# Side-chain replacements in a minibinder against a Bradyrhizobium DUF403 protein

The target was a DUF403 domain-containing protein from Bradyrhizobium.

Target sequence: MHRYVARANVDHYLEILKDTNLTTQRRSTTIALLIAELDKLGEDGEHLEFAETKVAGSRQLVAQAASRRDSLALGTSEREDAERRLIHLENVHTVLDDFCHRLRHRIGSRPA

Starting minibinder, 86 residues: SSKIVSKEIRDLVKESYEKAKAAKSDEEKDEVANEVIYGAFDLADSANEKQSEFLDELIAELGKVYMGEADLFDVLDKMVKKAEKL

The two are predicted to dock like this:
């Protein structure tokens, strides 16, 4: 049961994490759930293409958030909010990138 | 309204508690946990501060169930009792 829903749960949590109105606690809890689902997927190297797709998507979100932050005047609350969002999305990207590195390492460690 | 959301939260947890009691396998328990998590996120869109605090605790406790750190029945039993105070 856990295995067949884990990809869907990852997608669900990544969609939730796009929400600009998440509280810090809700965001932190959702990241913990994402990591738990990724750990289930990480038991098998077959998910590398899925992981690479999610890393690419998160990189795009980071780029968009960085562009948004750069468009805003220094010292405004709007720019501060954009900076916090960028840091958040960078954290999500790091979680996904680390997962992807673990999968690549697992595949590269297989006997030839 | 706030009263409607509180009722929906209580109903979610009570219904899930009864399903957890009836669950015969780990697979059935995992289905209950997943349903509660999805329901909690759905209700969070309409929740006030007190309701959001409850939903945050519920989601975090179910995360512990996923990690093998808590029992589903024990979590839902506790949360049903807390939900009565919403």
């Amino acid at each position: 049961m856990h295995r067949y829903v884990a990809r869907a749960n990852v997608d669900h949590y990544l969609e939730i994490l796009k929400d600009t109105n998440l509280t810090t606690q809700r965001r932190s809890t959702t990241i913990a759930l994402l990591i738990a689902e990724l750990d289930k997927l990480g038991e098998d190297g077959e998910h590398l293409e899925f992981a690479e797709t999610k890393v690419a998507g998160s990189r795009q979100l980071v780029a968009q958030a960085a562009s948004r932050r750069d468009s805003l005047a220094l010292g405004t609350s709007e720019r501060e909010d954009a900076e916090r969002r960028l840091i958040h999305l960078e954290n999500v990207h790091t979680v996904l990138d680390d997962f992807c590195h673990r999968l690549r390492h697992r595949i590269g460690s297989r006997p030839a | 309204s706030s009263k409607i959301v509180s009722k929906e939260i209580r109903d979610l947890v009570k219904e899930s508690y009864e399903k957890a009691k009836a669950a015969k396998s780990d697979e059935e328990k995992d289905e209950v946990a997943n349903e509660v998590i999805y329901g909690a996120f759905d209700l969070a869109d309409s929740a006030n501060e007190k309701q959001s605090e409850f939903l945050d605790e519920l989601i975090a406790e179910l995360g512990k169930v996923y990690m093998g750190e808590a029992d589903l029945f024990d979590v839902l039993d506790k949360m049903v009792k807390k939900a009565e105070k919403l």

Every structure and binding outcome described here came from computational prediction, and none was measured.

1. Our first variant carried the replacement D56E, in the binder's third helix, and it was predicted to bind less strongly than the starting design. Glutamate keeps the negative charge of aspartate and holds it one carbon farther out. Neither design could be placed on the target with confidence, so we had no contacts to explain the difference. The start remained the incumbent, meaning the best design so far, on which the next variant was built.

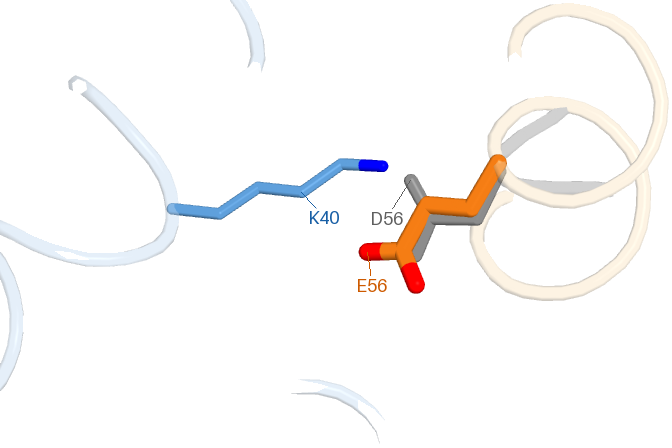
D56E near target K40, with the old binder laid onto the new pose; in all close-ups the old side chain is gray, the new one orange and the target's residues blue. Only one of the repeated predictions is pictured each time, with dashes for its possible hydrogen bonds; a bond that most other predictions lack is treated as absent in the text.

2. Introducing F41Q, in the binder's second helix, lowered predicted binding relative to the incumbent. Here an aromatic ring gave way to a polar amide. That may have removed a useful nonpolar surface, but with the binder's placement uncertain both before and after, this was only an inference from chemistry.

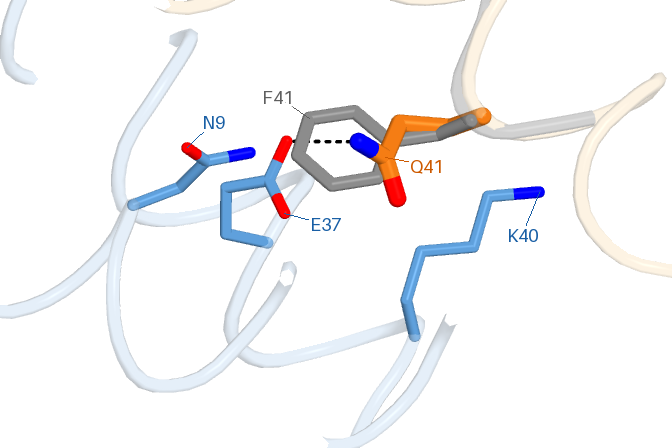
F41Q with target N9, E37 and K40, the old binder laid onto the new pose.

3. The variant combining F41V with D56E was modelled as binding less tightly than the incumbent. Valine kept position 41 hydrophobic while making it much smaller, and glutamate again lengthened the acid at 56. No reliable arrangement of the complex emerged, and since D56E had been unfavorable alone, we could not assign the loss to the valine.

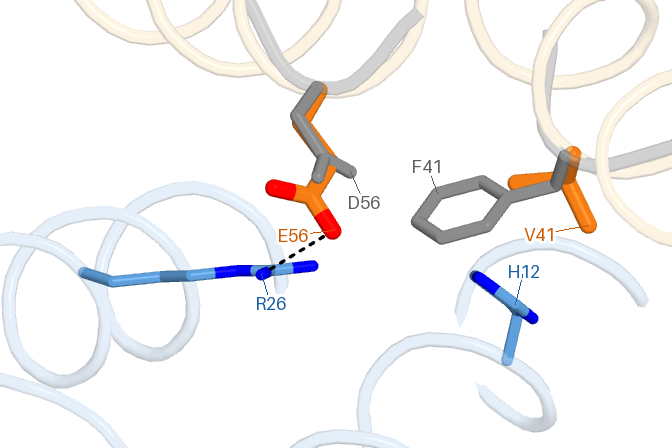
F41V and D56E with target H12 and R26, the old binder superimposed on the new pose.

4. For E27Q together with F41I, both in the second helix, the computed verdict was detrimental. One replacement removed a negative charge, and the other exchanged a flat ring for a branched aliphatic chain. There were no trustworthy contacts to compare, and the two effects could not be separated.

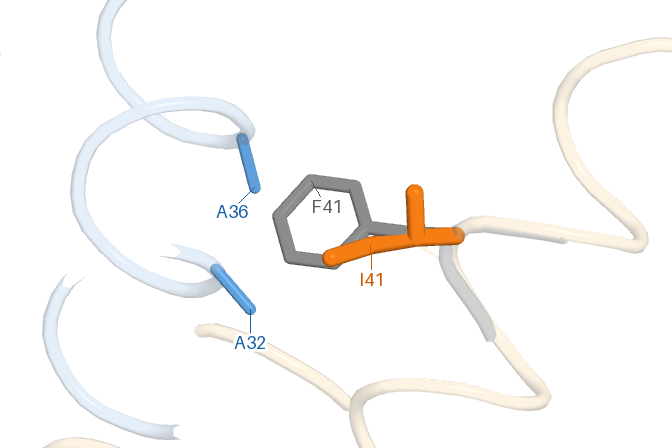
F41I with target A32 and A36, the old binder laid onto the new pose.

5. When the D56T variant was assessed, it was predicted to bind less strongly than the incumbent. Threonine is uncharged and branches close to the backbone, which helices tend to accommodate poorly. Either property might have mattered, but the way the two proteins met was still unresolved.

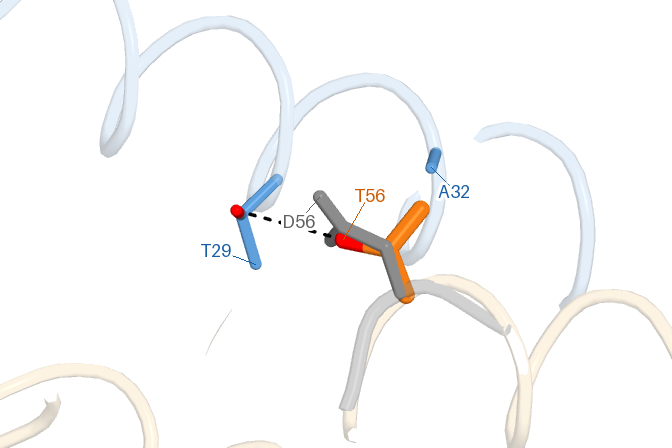
D56T with target T29 and A32, the old binder overlaid on the new pose.

6. Introducing N34D, in the second helix, reduced predicted binding. Aspartate has nearly the shape of asparagine, but it carries a negative charge and lacks the amide's hydrogen-bond donor. Without a dependable model of either complex, we could not tie that change to a particular contact.

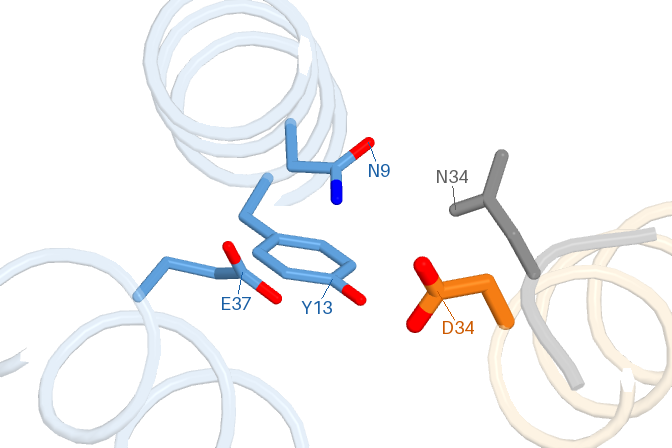
N34D with target N9, Y13 and E37.

7. The F41D variant was expected to hold the target less tightly than the incumbent, and again the geometry was too uncertain to read. Glutamine, valine, isoleucine and aspartate had now all appeared at binder position 41 in weaker variants, two of them alongside other replacements. All were smaller than phenylalanine and none was aromatic, which suggested that the ring was worth keeping.

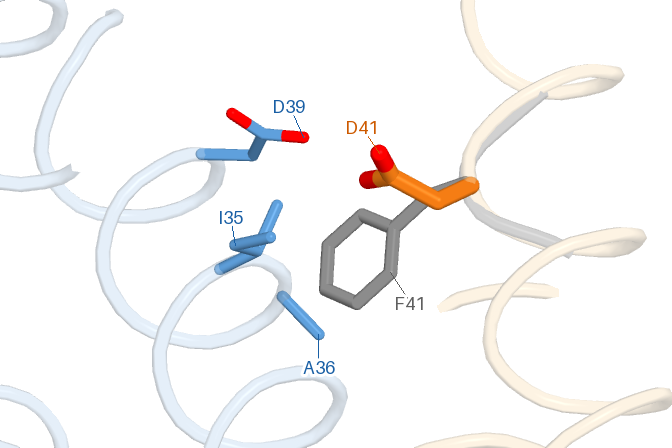
F41D with target I35, A36 and D39, the old binder laid onto the new pose.

8. For I59L, in the third helix, the computed verdict was beneficial. The binder now took up a confident position on the target, with its L59 resting against target L33. Leucine and isoleucine are the same size, but leucine branches farther from the backbone and is generally more comfortable in a helix. It may therefore have fitted the target's leucine better, steadied its own helix, or both. This variant became the incumbent, and I59L was carried forward.

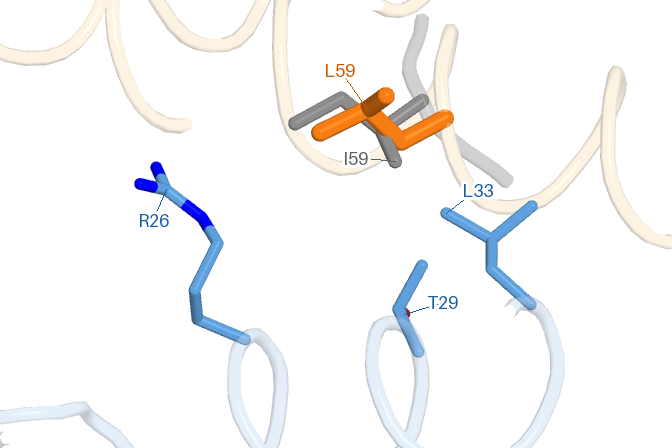
I59L with target R26, T29 and L33.

9. Assessed next, the N34H variant was predicted to bind less strongly than the new incumbent. Binder N34 had formed a hydrogen bond with target N9, whereas with histidine the complex was no longer well defined. Histidine can make hydrogen bonds too, but its bulkier ring may have been unable to reproduce the geometry of the small amide.

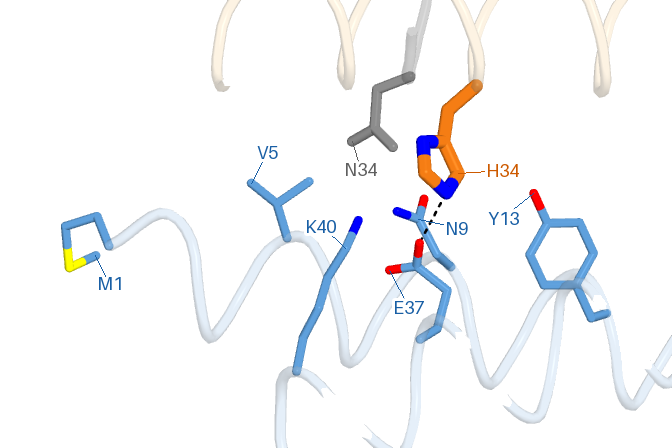
N34H with target M1, V5, N9, Y13, E37 and K40.

10. Introducing A60Q, in the third helix, lowered modelled binding. The incumbent's A60 only grazed target T29, and the glutamine variant had no convincing placement. A light contact need not mean that there is room to fill: the alanine may have been just small enough to let the two helices approach.

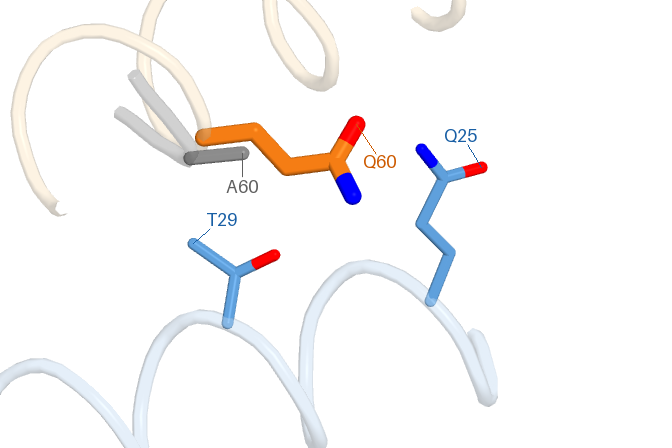
A60Q with target Q25 and T29.

11. The Y66K variant, altered farther along the third helix, was predicted to bind far more tightly than the incumbent. Binder Y66 had lain against target K40, and the lysine instead formed a salt bridge with target E37. The likely lesson was that this part of the target suited a long, positively charged side chain, able to reach the glutamate, better than an aromatic ring. The incumbent now carried both I59L and Y66K.

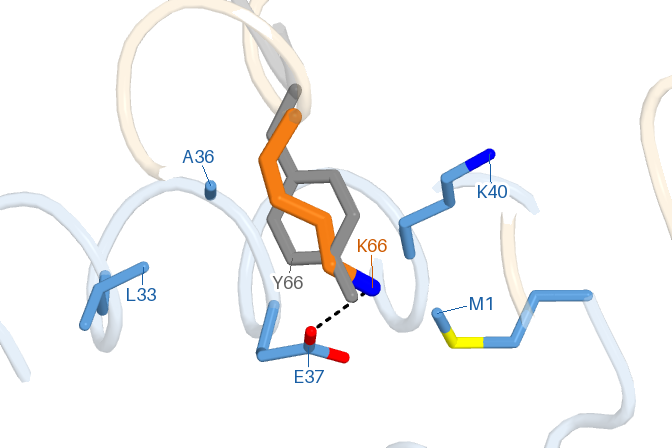
Y66K with target M1, L33, A36, E37 and K40.

12. For A44R, in the second helix, the computed verdict was severely detrimental. Binder A44 had made only glancing contact with target R26, and with arginine there the binder could not be positioned reliably. Putting one arginine beside another plausibly brought both crowding and charge repulsion.

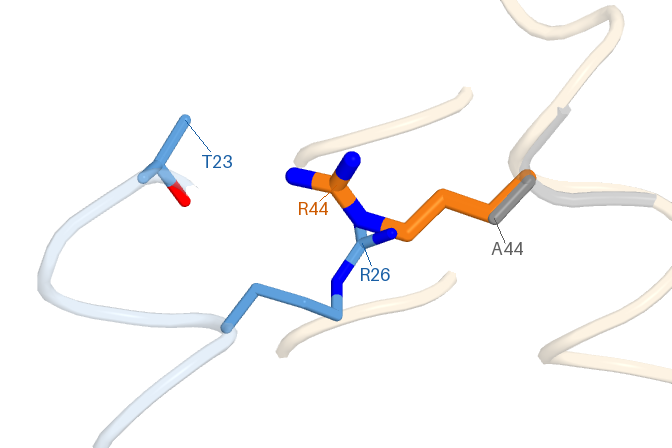
A44R with target T23 and R26, the variant laid onto the earlier design's pose.

13. At the same position, the A44W variant was predicted to bind far less strongly than the incumbent. Tryptophan did pack against target R26, which alanine had only brushed, but binder D56 lost its packing against target Q25. So a fuller contact in one place came with a loss in another. Because a charged and an uncharged large residue had both fared badly at 44, excess bulk was the simplest shared explanation.

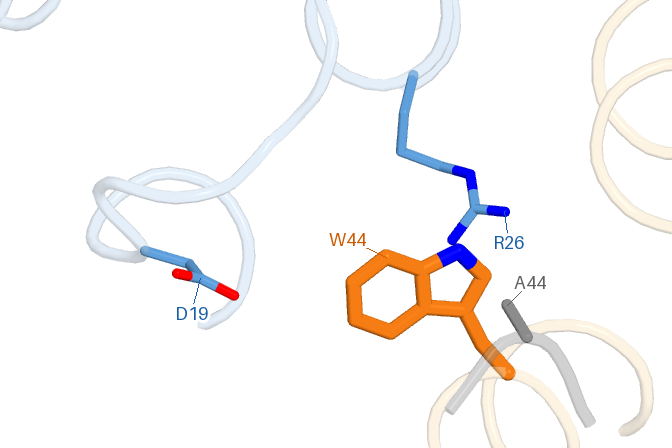
A44W with target D19 and R26.

14. Introducing L59Y sharply lowered predicted binding. In this incumbent, binder L59 sat in light contact with target R26, T29 and L33, and tyrosine left the binding arrangement in doubt. Its long, rigid ring and polar hydroxyl probably did not fit a space that accommodated leucine, so leucine stayed.

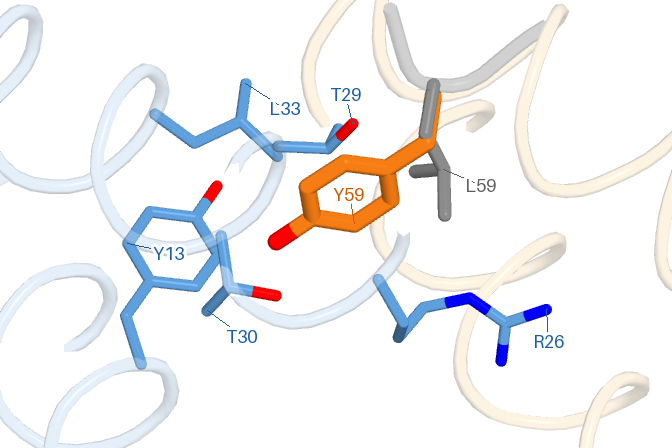
L59Y with target Y13, R26, T29, T30 and L33, the variant overlaid on the earlier design's pose.

15. The variant pairing E49K with G63A, both in the third helix, was modelled as binding more tightly than the incumbent. Binder G63 had scarcely reached target L33, whereas alanine packed against it. Position 49 made no persistent contact with the target as either glutamate or lysine. The added methyl group was an appealing explanation, since it could fill a small gap and alanine favors helices more than glycine does. Still, neither replacement was tried alone, and the charge reversal might have contributed indirectly. Both were carried forward in the new incumbent.

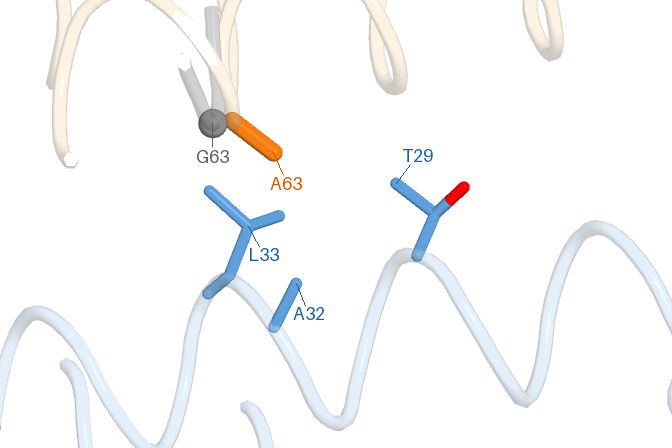
G63A with target T29, A32 and L33.

16. For F41L together with F54V, the computed verdict was strongly detrimental. Binder F41 had nestled among target H12, Y13, I16, R26, T30 and L33, while leucine retained only the packing against Y13 and I16. Binder position 54, in the third helix, had no lasting contact with the target before or after. The shrunken footprint at 41 agreed with the earlier variants there, although a smaller side chain at 54 could also have disturbed the binder's own fold.

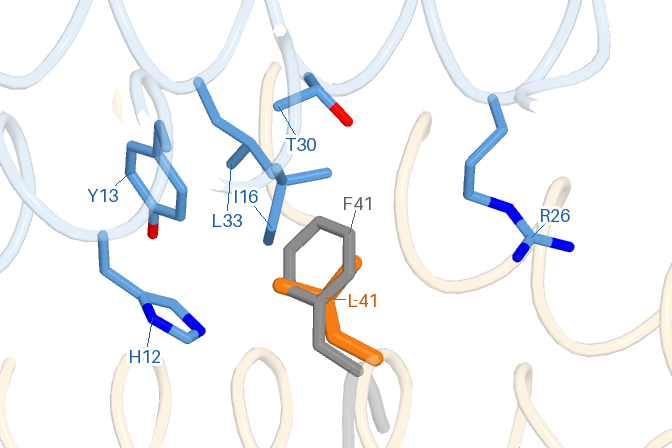
F41L with target H12, Y13, I16, R26, T30 and L33.

17. When D56R was assessed, the variant was predicted to bind far less strongly than the incumbent. Binder D56 had leaned on target Q25 and formed a salt bridge with target R26, and with arginine no credible complex was obtained. Reversing the charge presumably turned attraction into repulsion. Charge alone would not explain why glutamate had also done worse in the starting design, so the short reach of aspartate may have mattered as well.

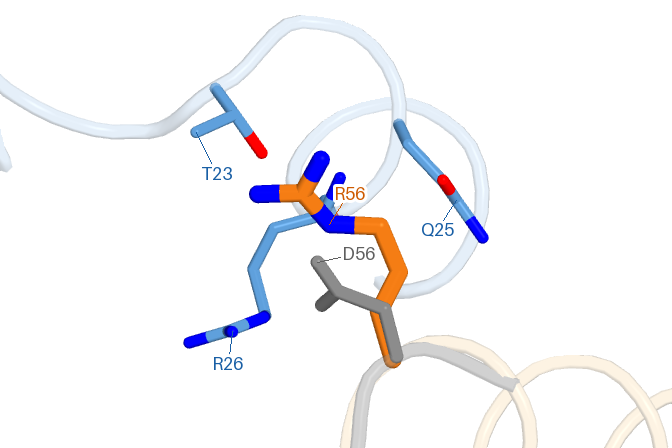
D56R with target T23, Q25 and R26, the variant laid onto the earlier design's pose.

18. Introducing N34D with V36A, both in the second helix, left predicted binding about the same, and the incumbent was retained. Binder D34 preserved the hydrogen bond to target N9 but brought a negative charge close to target E37. Binder position 36 did not consistently touch the target in either form. N34D alone had been unfavorable in the starting design, and the contacts did not reveal whether the changed background or V36A made it tolerable here.

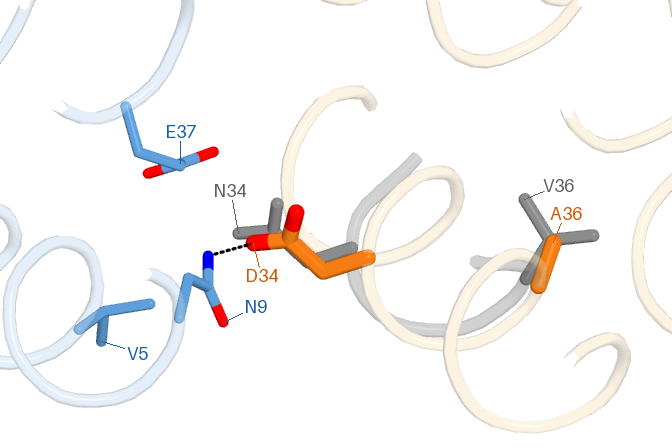
N34D and V36A with target V5, N9 and E37.

The best design overall was therefore variant 15, which carried E49K, I59L, G63A and Y66K. It ranked far above the start in predicted binding, and its interface was modelled with confidence.

Final sequence: SSKIVSKEIRDLVKESYEKAKAAKSDEEKDEVANEVIYGAFDLADSANKKQSEFLDELLAELAKVKMGEADLFDVLDKMVKKAEKL

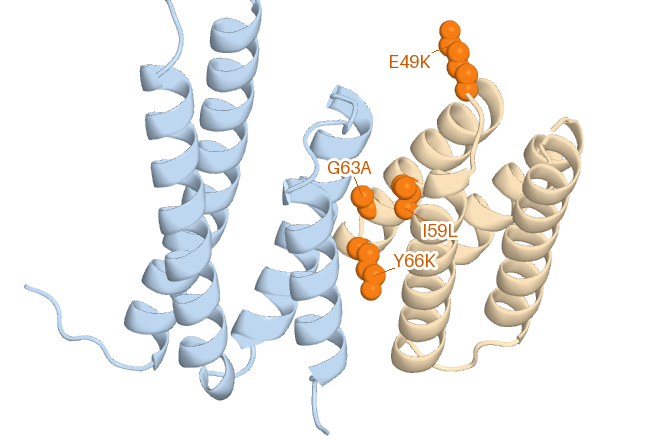
The whole final complex, with the target pale blue, the binder pale orange and the side chains that differ from the start as orange spheres.

So what did this target want from a binder? The predictions favored a hydrophobic center, presented by the binder's second and third helices to a mostly helical site. Phenylalanine at 41 made the broadest contact, and every variant that replaced it did worse. Beside it, binder I37 packed against target Y13 and L33, and binder Y38 against target H12, though neither was varied. Near target L33, the preference was for modest nonpolar side chains: leucine at binder position 59, and alanine at 63, with the caveat that the alanine arrived together with E49K.

Around that center, the predictions favored matched polar partners. Binder D56 paired with target R26, binder K66 with target E37, and the unvaried binder D30 with target K40. Lysine at 66 was favored even though it ended up near the like charge of target K40. At binder position 34, a small hydrogen-bonding side chain suited target N9, with asparagine the safest of those tried.

As for what to avoid, the predictions went against smaller, nonaromatic residues at 41, against lengthening, neutralizing or reversing the acid at 56, and against histidine at 34. They also went against added bulk at 44, 59 and 60, where side chains that touched the target only lightly did better than every larger replacement tried.